A single phenylalanine is the only aromatic residue in this binding site, which also takes in helical faces, a strand edge and a proline-rich tail. The target is a STAS domain-containing protein from Methylobacterium, and the binder is a nanobody. All structures are predicted, and every effect on binding is a computational judgement of the modelled interface, not a measurement.

Target: MSKSRTLRMPAQCDLRSVQQLRDEMLAAFGGDSPVTLDCTAVERADVAFVQLVLAAERSAARRGATLTLTNRTTGLDIAFRRAGLDPSAPPTPVL

Starting nanobody: QVQLVESGGGLVQPGGSLRLSCAASGFIGRLVDVGWYRQAPGKQRELVARFIVLGGIEYADSVKGRFTISGDNAKNTVYLQMNSLKPEDTAVYYCNAHFLYSGPYLTFLPYWGQGTQVTVSS

Co-folded model of the target and the binder:
Amino acid sequence: MSKSRTLRMPAQCDLRSVQQLRDEMLAAFGGDSPVTLDCTAVERADVAFVQLVLAAERSAARRGATLTLTNRTTGLDIAFRRAGLDPSAPPTPVL
Amino acid sequence: QVQLVESGGGLVQPGGSLRLSCAASGFIGRLVDVGWYRQAPGKQRELVARFIVLGGIEYADSVKGRFTISGDNAKNTVYLQMNSLKPEDTAVYYCNAHFLYSGPYLTFLPYWGQGTQVTVSS
């Protein structure tokens, strides 16, 4: 039976921490278990962290598992905006 | 409701070419990953080519140099140009896209197309 896992993200989610976070996420992605990233503590994030999240989502989706980021912070939203993935921008269907 | 519609499949002789299209409509969010997978009878679905926002383009080894993924953002369409086709390329080709939805949480939503058949035979 799959069980969900919650990983708590540190205050600093940037280039220096992403290698350790990558290792922790790989350990947590066993089987088809859903993973939640608890972002309550995140104060700073950068594009390297966004890239890590996108890679983790692809890995989870390949296994049929979901990846969700909860407890959004301003720092997290700024990082996603700087990566060209502004989470507050409205959807823009074409045609 | 997001829909992905593939087209451009068909029957082609070895060495021939096809161009597949995947048109997306009904977006709710930001595109983060889009690409092509294929599934031959009795086999598992495998990656063919994908474009990853911030990560570039990835191809399966078996198609490198023969297949090219490209896109037209104005038409919300992604393409797979398939050259030098071989019988082992015979499969149903699926478009897959992942969107980032911004609600109370940041949620990733994957979508699949219906598939288009590609058959490479004499």
């Amino acid at each position: 039976m799959s069980k969900s896992r919650t990983l708590r993200m540190p205050a600093q989610c940037d280039l220096r921490s992403v290698q350790q976070l990558r290792d922790e996420m790989l350990a947590a992605f066993g089987g088809d278990s859903p993973v939640t990233l608890d972002c309550t503590a995140v104060e700073r994030a950068d594009v390297a962290f966004v890239q890590l999240v996108l890679a983790a989502e692809r890995s989870a989706a390949r296994r049929g598992a979901t990846l969700t980021l909860t407890n959004r912070t301003t720092g997290l939203d700024i990082a996603f905006r700087r990566a060209g993935l502004d989470p507050s921008a409205p959807p823009t269907p074409v045609l | 409701q997001v829909q992905l519609v593939e087209s451009g499949g068909g029957l082609v002789q070895p060495g021939g070419s096809l161009r597949l299209s995947c048109a997306a409509s009904g977006f709710i969010g930001r595109l983060v990953d889009v690409g092509w997978y294929r599934q031959a009878p009795g086999k598992q679905r495998e990656l063919v080519a994908r474009f990853i926002v911030l990560g570039g383009i990835e191809y399966a080894d078996s198609v490198k140099g023969r297949f090219t993924i490209s896109g037209d953002n104005a038409k919300n369409t992604v393409y797979l140009q398939m050259n030098s086709l071989k019988p082992e390329d015979t499969a149903v080709y699926y478009c897959n896209a992942h969107f980032l939805y911004s609600g109370p949480y940041l949620t990733f939503l994957p979508y699949w197309g219906q598939g288009t058949q590609v058959t490479v035979s004499s």

Numbering is sequential along each chain, not by an antibody scheme. Substitutions are always in the binder, and the starting nanobody is the first lead.

## Mutant 1

With G29S, L54N, H98Y and S102I, predicted affinity drops sharply. No reliable pose emerges. In the lead, binder Leu54 rests on the target's Gln51, Leu54 and Ala83, while His98 and Ser102 hydrogen-bond to target Glu57 and Arg72 respectively. Any of these could have been upset.

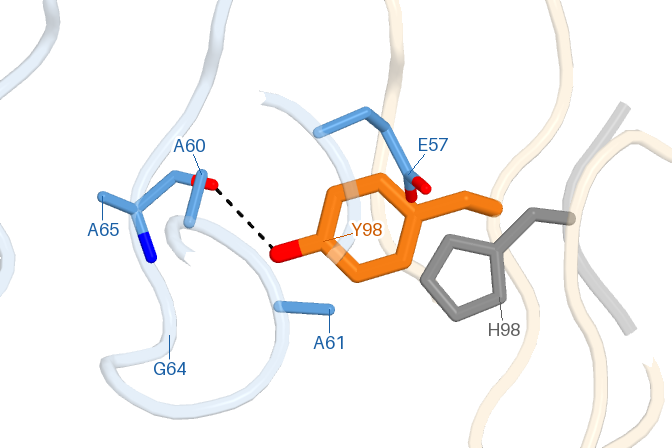
H98Y near target Glu57 and Ala61, with the old side chain gray, the new one orange and target residues blue. In every panel, a dashed line is a polar contact in that particular model; the discussion ignores those that don't recur across predictions.

## Mutant 2

Relative to the current lead, S102Y makes the modelled interaction neither stronger nor weaker. This CDR3 serine hydrogen-bonds to target Arg72 and the Pro87 backbone. Tyrosine only packs against Pro87, so those bonds seem dispensable. The lead stays.

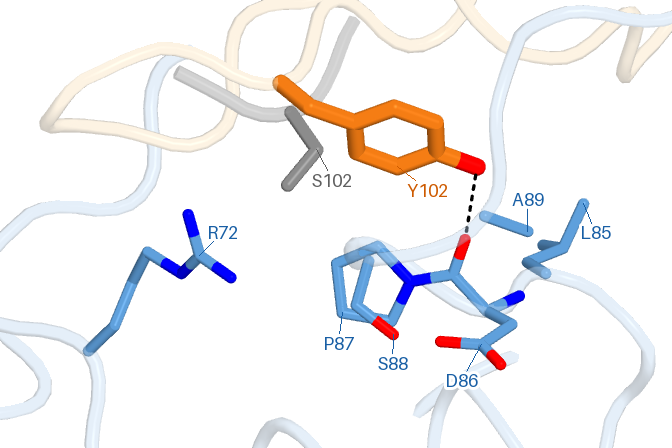
S102Y beside target Arg72 and Pro87.

## Mutant 3

L106F is expected to bind about as well as the current lead. It keeps the backbone pairing with target Leu69 and the packing around Phe80, and also reaches Leu76 and Asp77. The ring apparently fits without adding benefit, so leucine stays.

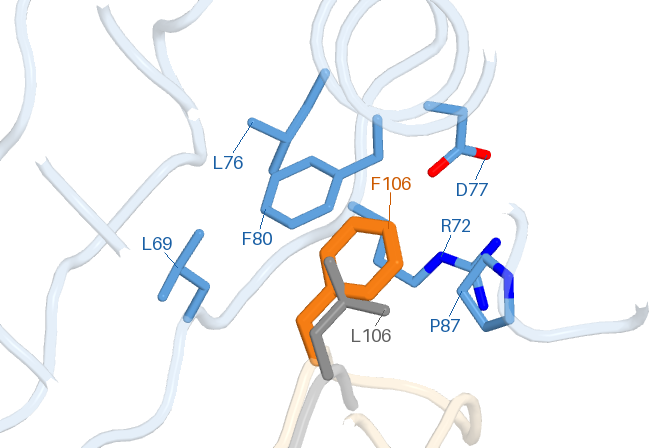
L106F among target Leu69, Leu76, Asp77 and Phe80.

## Mutant 4

With R50P, predicted affinity improves, giving a new lead. This CDR2 arginine sits near the target's Arg58 and Arg62, whereas proline makes no lasting contact. Reduced repulsion may help in this background, but contacts also shift elsewhere, with binder Phe108 gaining target Leu67 and Leu69.

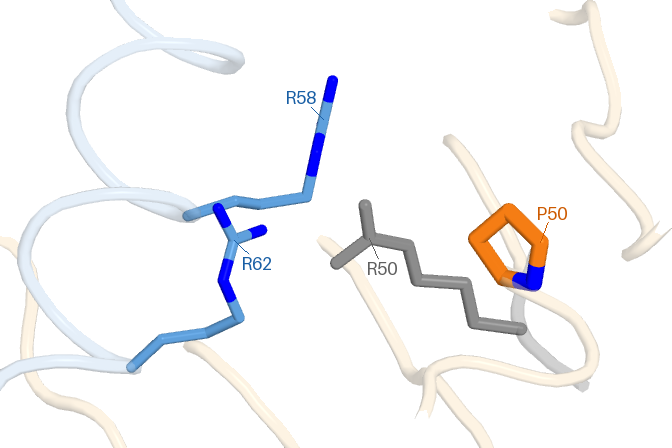
R50P opposite target Arg58 and Arg62.

## Mutant 5

Together, I52R and Y105D strengthen the modelled interaction, and both are carried forward. Arg52 newly packs against target Arg58 despite their like charges, and Asp105 lies on target Thr68 and Thr70 as tyrosine did. Binder Arg30 trades a backbone hydrogen bond at target Gly84 for bonds at Ala89 and Pro90. Neither substitution can be credited alone.

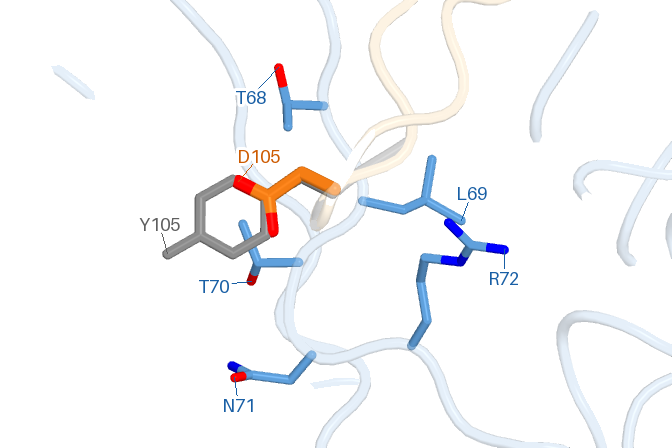
Y105D over target Thr68 and Thr70.

## Mutant 6

L100E is expected to bind far worse than the current lead. The complex no longer settles into a convincing pose. Leu100 in CDR3 packs on target Phe80, and burying a carboxylate against that ring is probably costly.

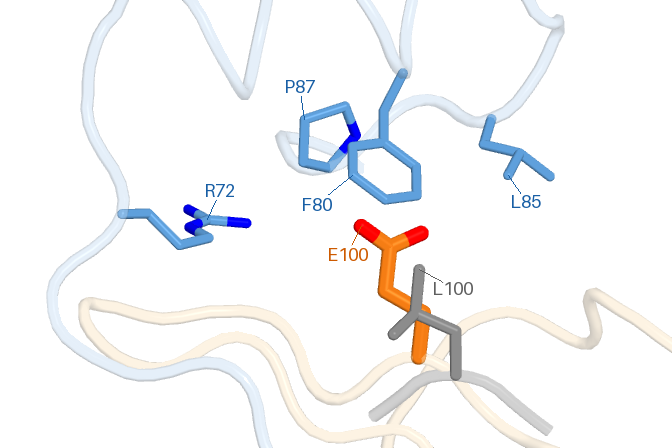
L100E near target Phe80, Leu85 and Pro87.

## Mutant 7

With P110A, predicted affinity rises, and this becomes the lead. The CDR3 proline packs on target Ala61, while alanine only grazes Glu57 and Ala61. The contacts don't explain the gain, though a less constrained loop backbone might.

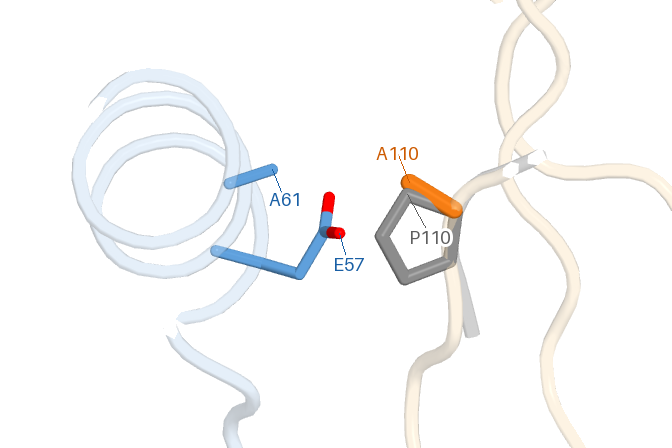
P110A beside target Glu57 and Ala61.

## Mutant 8

Combining L54V, H98R, D105Y and F108Y makes the modelled interaction much weaker. There is no dependable pose to inspect. The set alters a hydrophobic CDR2 contact, the hydrogen bond to target Glu57 and both ends of the CDR3 stretch along the target's strand, leaving several suspects.

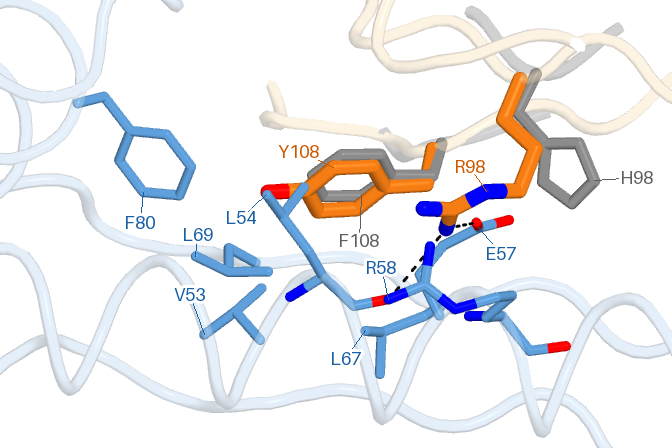
F108Y and H98R near target Val53, Glu57, Arg58 and Phe80.

## Mutant 9

F108Y alone is expected to bind much worse than the current lead. Phe108 sits among target Val53, Leu54, Glu57, Leu67 and Phe80. Tyrosine keeps the backbone pairing with Leu67 but swaps Phe80 for Leu69, and some binder contacts with the target's tail disappear. The hydroxyl probably suits this largely nonpolar pocket poorly, which could also account for the previous mutant.

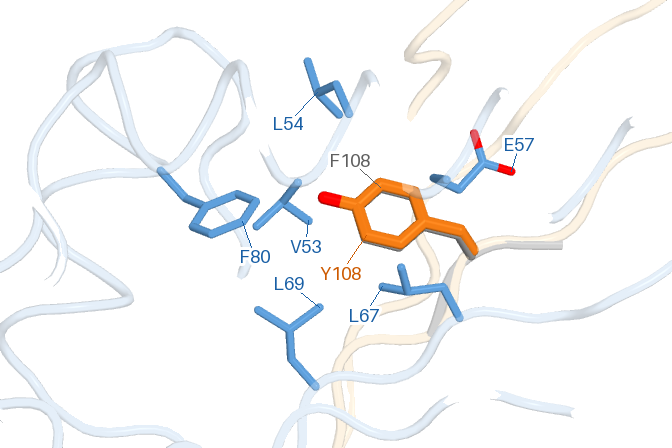
F108Y among target Val53, Leu54, Leu67 and Phe80.

## Mutant 10

With L31E, predicted affinity falls steeply. This CDR1 leucine packs on the target's terminal Leu95, whereas glutamate merely brushes Thr92 and Val94. The greasy end of the tail seems to need a nonpolar partner.

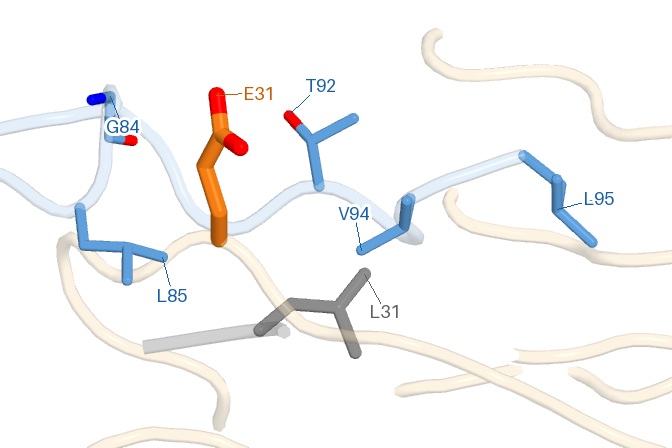
L31E near target Thr92, Val94 and Leu95.

## Mutant 11

L31I, P50R, P104F and T107I together make the modelled interaction stronger, and all pass into the new lead. Ile31 packs on target Val94 instead of Leu95, while Phe104 and Ile107 remain peripheral. Arg50 returns near target Arg58, so proline is not required there. Binder Arg52 leaves Arg58, binder Tyr37 and His98 gain hydrogen bonds to it, and Leu100 picks up target Leu85. The gain belongs to the set.

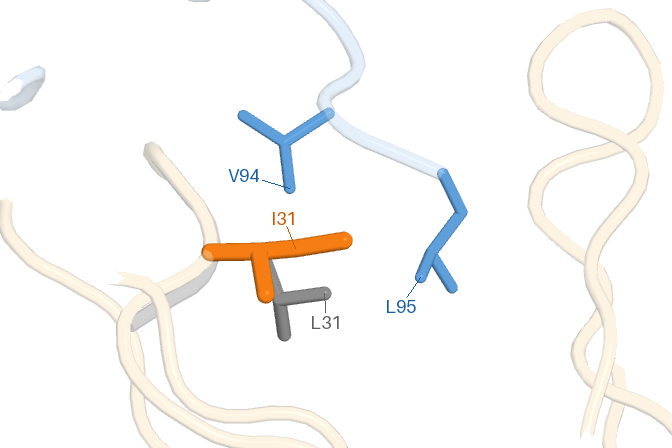
L31I against target Val94 and Leu95.

## Mutant 12

The set I31T, F51W, G103Q and F104W is expected to bind far worse than the current lead. Thr31 still touches target Val94, but Trp51 loses it and keeps only Leu95. Positions 103 and 104 meet target Arg72 as before. Binder Arg30 lets go of target Ala89, Pro90 and Pro91, suggesting a looser hold on the tail, with no single cause identifiable.

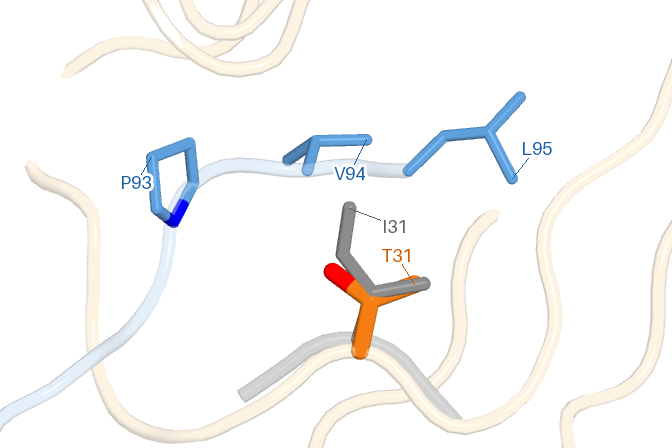
I31T beside target Pro93, Val94 and Leu95.

## Mutant 13

With R30V, L100M, G103Q and D105Y, predicted affinity worsens greatly. The pose becomes uncertain. Valine cannot reproduce Arg30's side-chain hydrogen bonds to the target's backbone, and methionine reshapes the contact with target Phe80 and Leu85, but these effects are not separated.

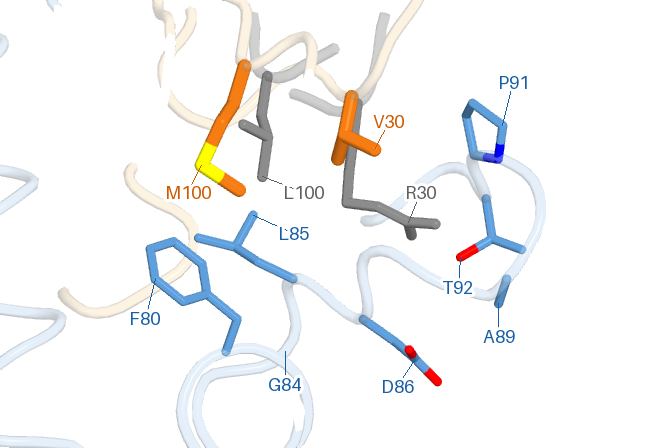
R30V and L100M laid onto the earlier design's pose, near target Phe80, Leu85 and Pro91.

## Mutant 14

Relative to the current lead, L106W weakens the modelled interaction. Tryptophan keeps leucine's contacts and adds target Asp77, but binder Leu100 and Phe108 both lose target Phe80. Since phenylalanine was tolerated earlier, the larger indole probably crowds its neighbours out.

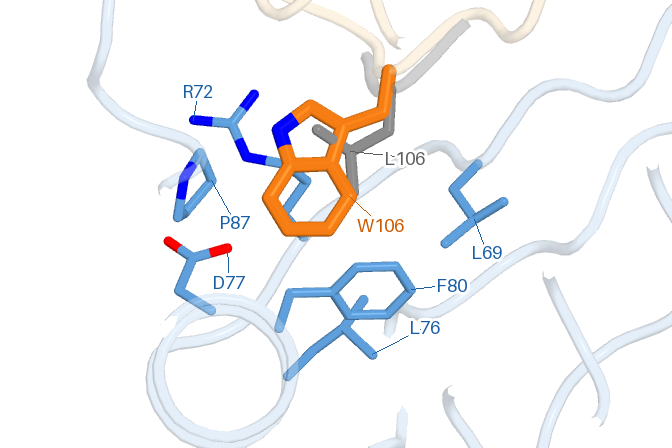
L106W among target Leu69, Asp77, Phe80 and Pro87.

## Mutant 15

R30A is expected to bind less well than the current lead. The CDR1 arginine packs on target Leu85 and Pro91 and hydrogen-bonds to the backbone of Asp86, Ala89 and Pro90. Alanine keeps only Pro91, and binder Ile31 loses target Val94. Arginine's reach and hydrogen-bond donors appear to pin this loop.

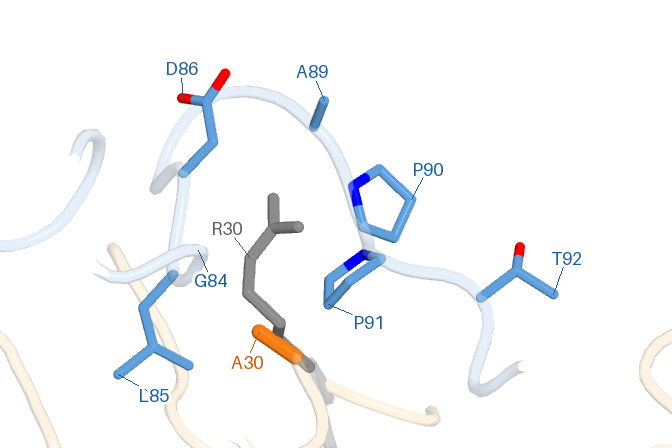
R30A beside target Asp86, Ala89, Pro90 and Pro91.

## Mutant 16

With L54M, predicted affinity is about unchanged. Methionine loses target Val47 but still covers the target's Val50, Gln51, Leu54 and Ala83. A similarly sized hydrophobic side chain seems to serve equally well, and leucine stays.

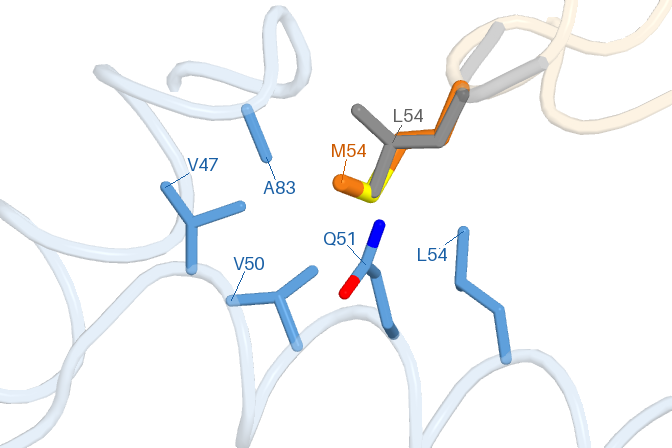
L54M against target Val50, Gln51, Leu54 and Ala83.

## Mutant 17

G29T, L54T, I107M and L109S make the modelled interaction far weaker. No trustworthy pose is found. Binder positions 29, 107 and 109 hardly contact the target in the lead, so the shorter, more polar Thr54 is the natural suspect, though it is not tested alone.

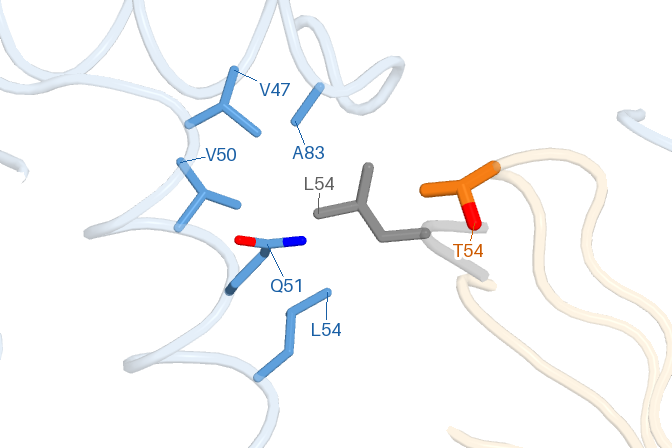
L54T laid onto the earlier design's pose, near target Val47, Val50, Leu54 and Ala83.

## What the target wants

The best design is mutant 11, predicted to bind far better than the start, with a confidently modelled interface. Its net substitutions are L31I, I52R, P104F, Y105D, T107I and P110A.

Final nanobody: QVQLVESGGGLVQPGGSLRLSCAASGFIGRIVDVGWYRQAPGKQRELVARFRVLGGIEYADSVKGRFTISGDNAKNTVYLQMNSLKPEDTAVYYCNAHFLYSGFDLIFLAYWGQGTQVTVSS

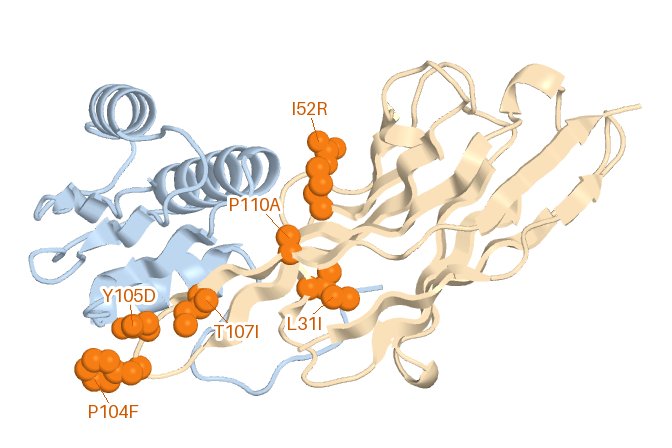
The final complex, with the target pale blue, the binder pale orange and side chains that differ from the start as orange spheres.

The predictions favor a nonpolar CDR3 cluster around target Phe80: leucine at binder position 100, leucine or phenylalanine at 106, and phenylalanine at 108. The backbones of 106 and 108 also pair with the target's strand at Leu69 and Leu67.

Elsewhere on the binder, they favor arginine at 30 for the target's loop backbone, leucine or isoleucine at 31 for its tail, leucine or methionine at 54 for the helical patch, and alanine over proline at 110. His98 bonds to target Glu57, and Asp33, Tyr37 and His98 engage target Arg58, though none is tested alone.

The predictions argue against glutamate at 31 or 100, tyrosine at 108, tryptophan at 106 and trimming Arg30. Shorter side chains at 54 are also suspect, but they appear only alongside other substitutions.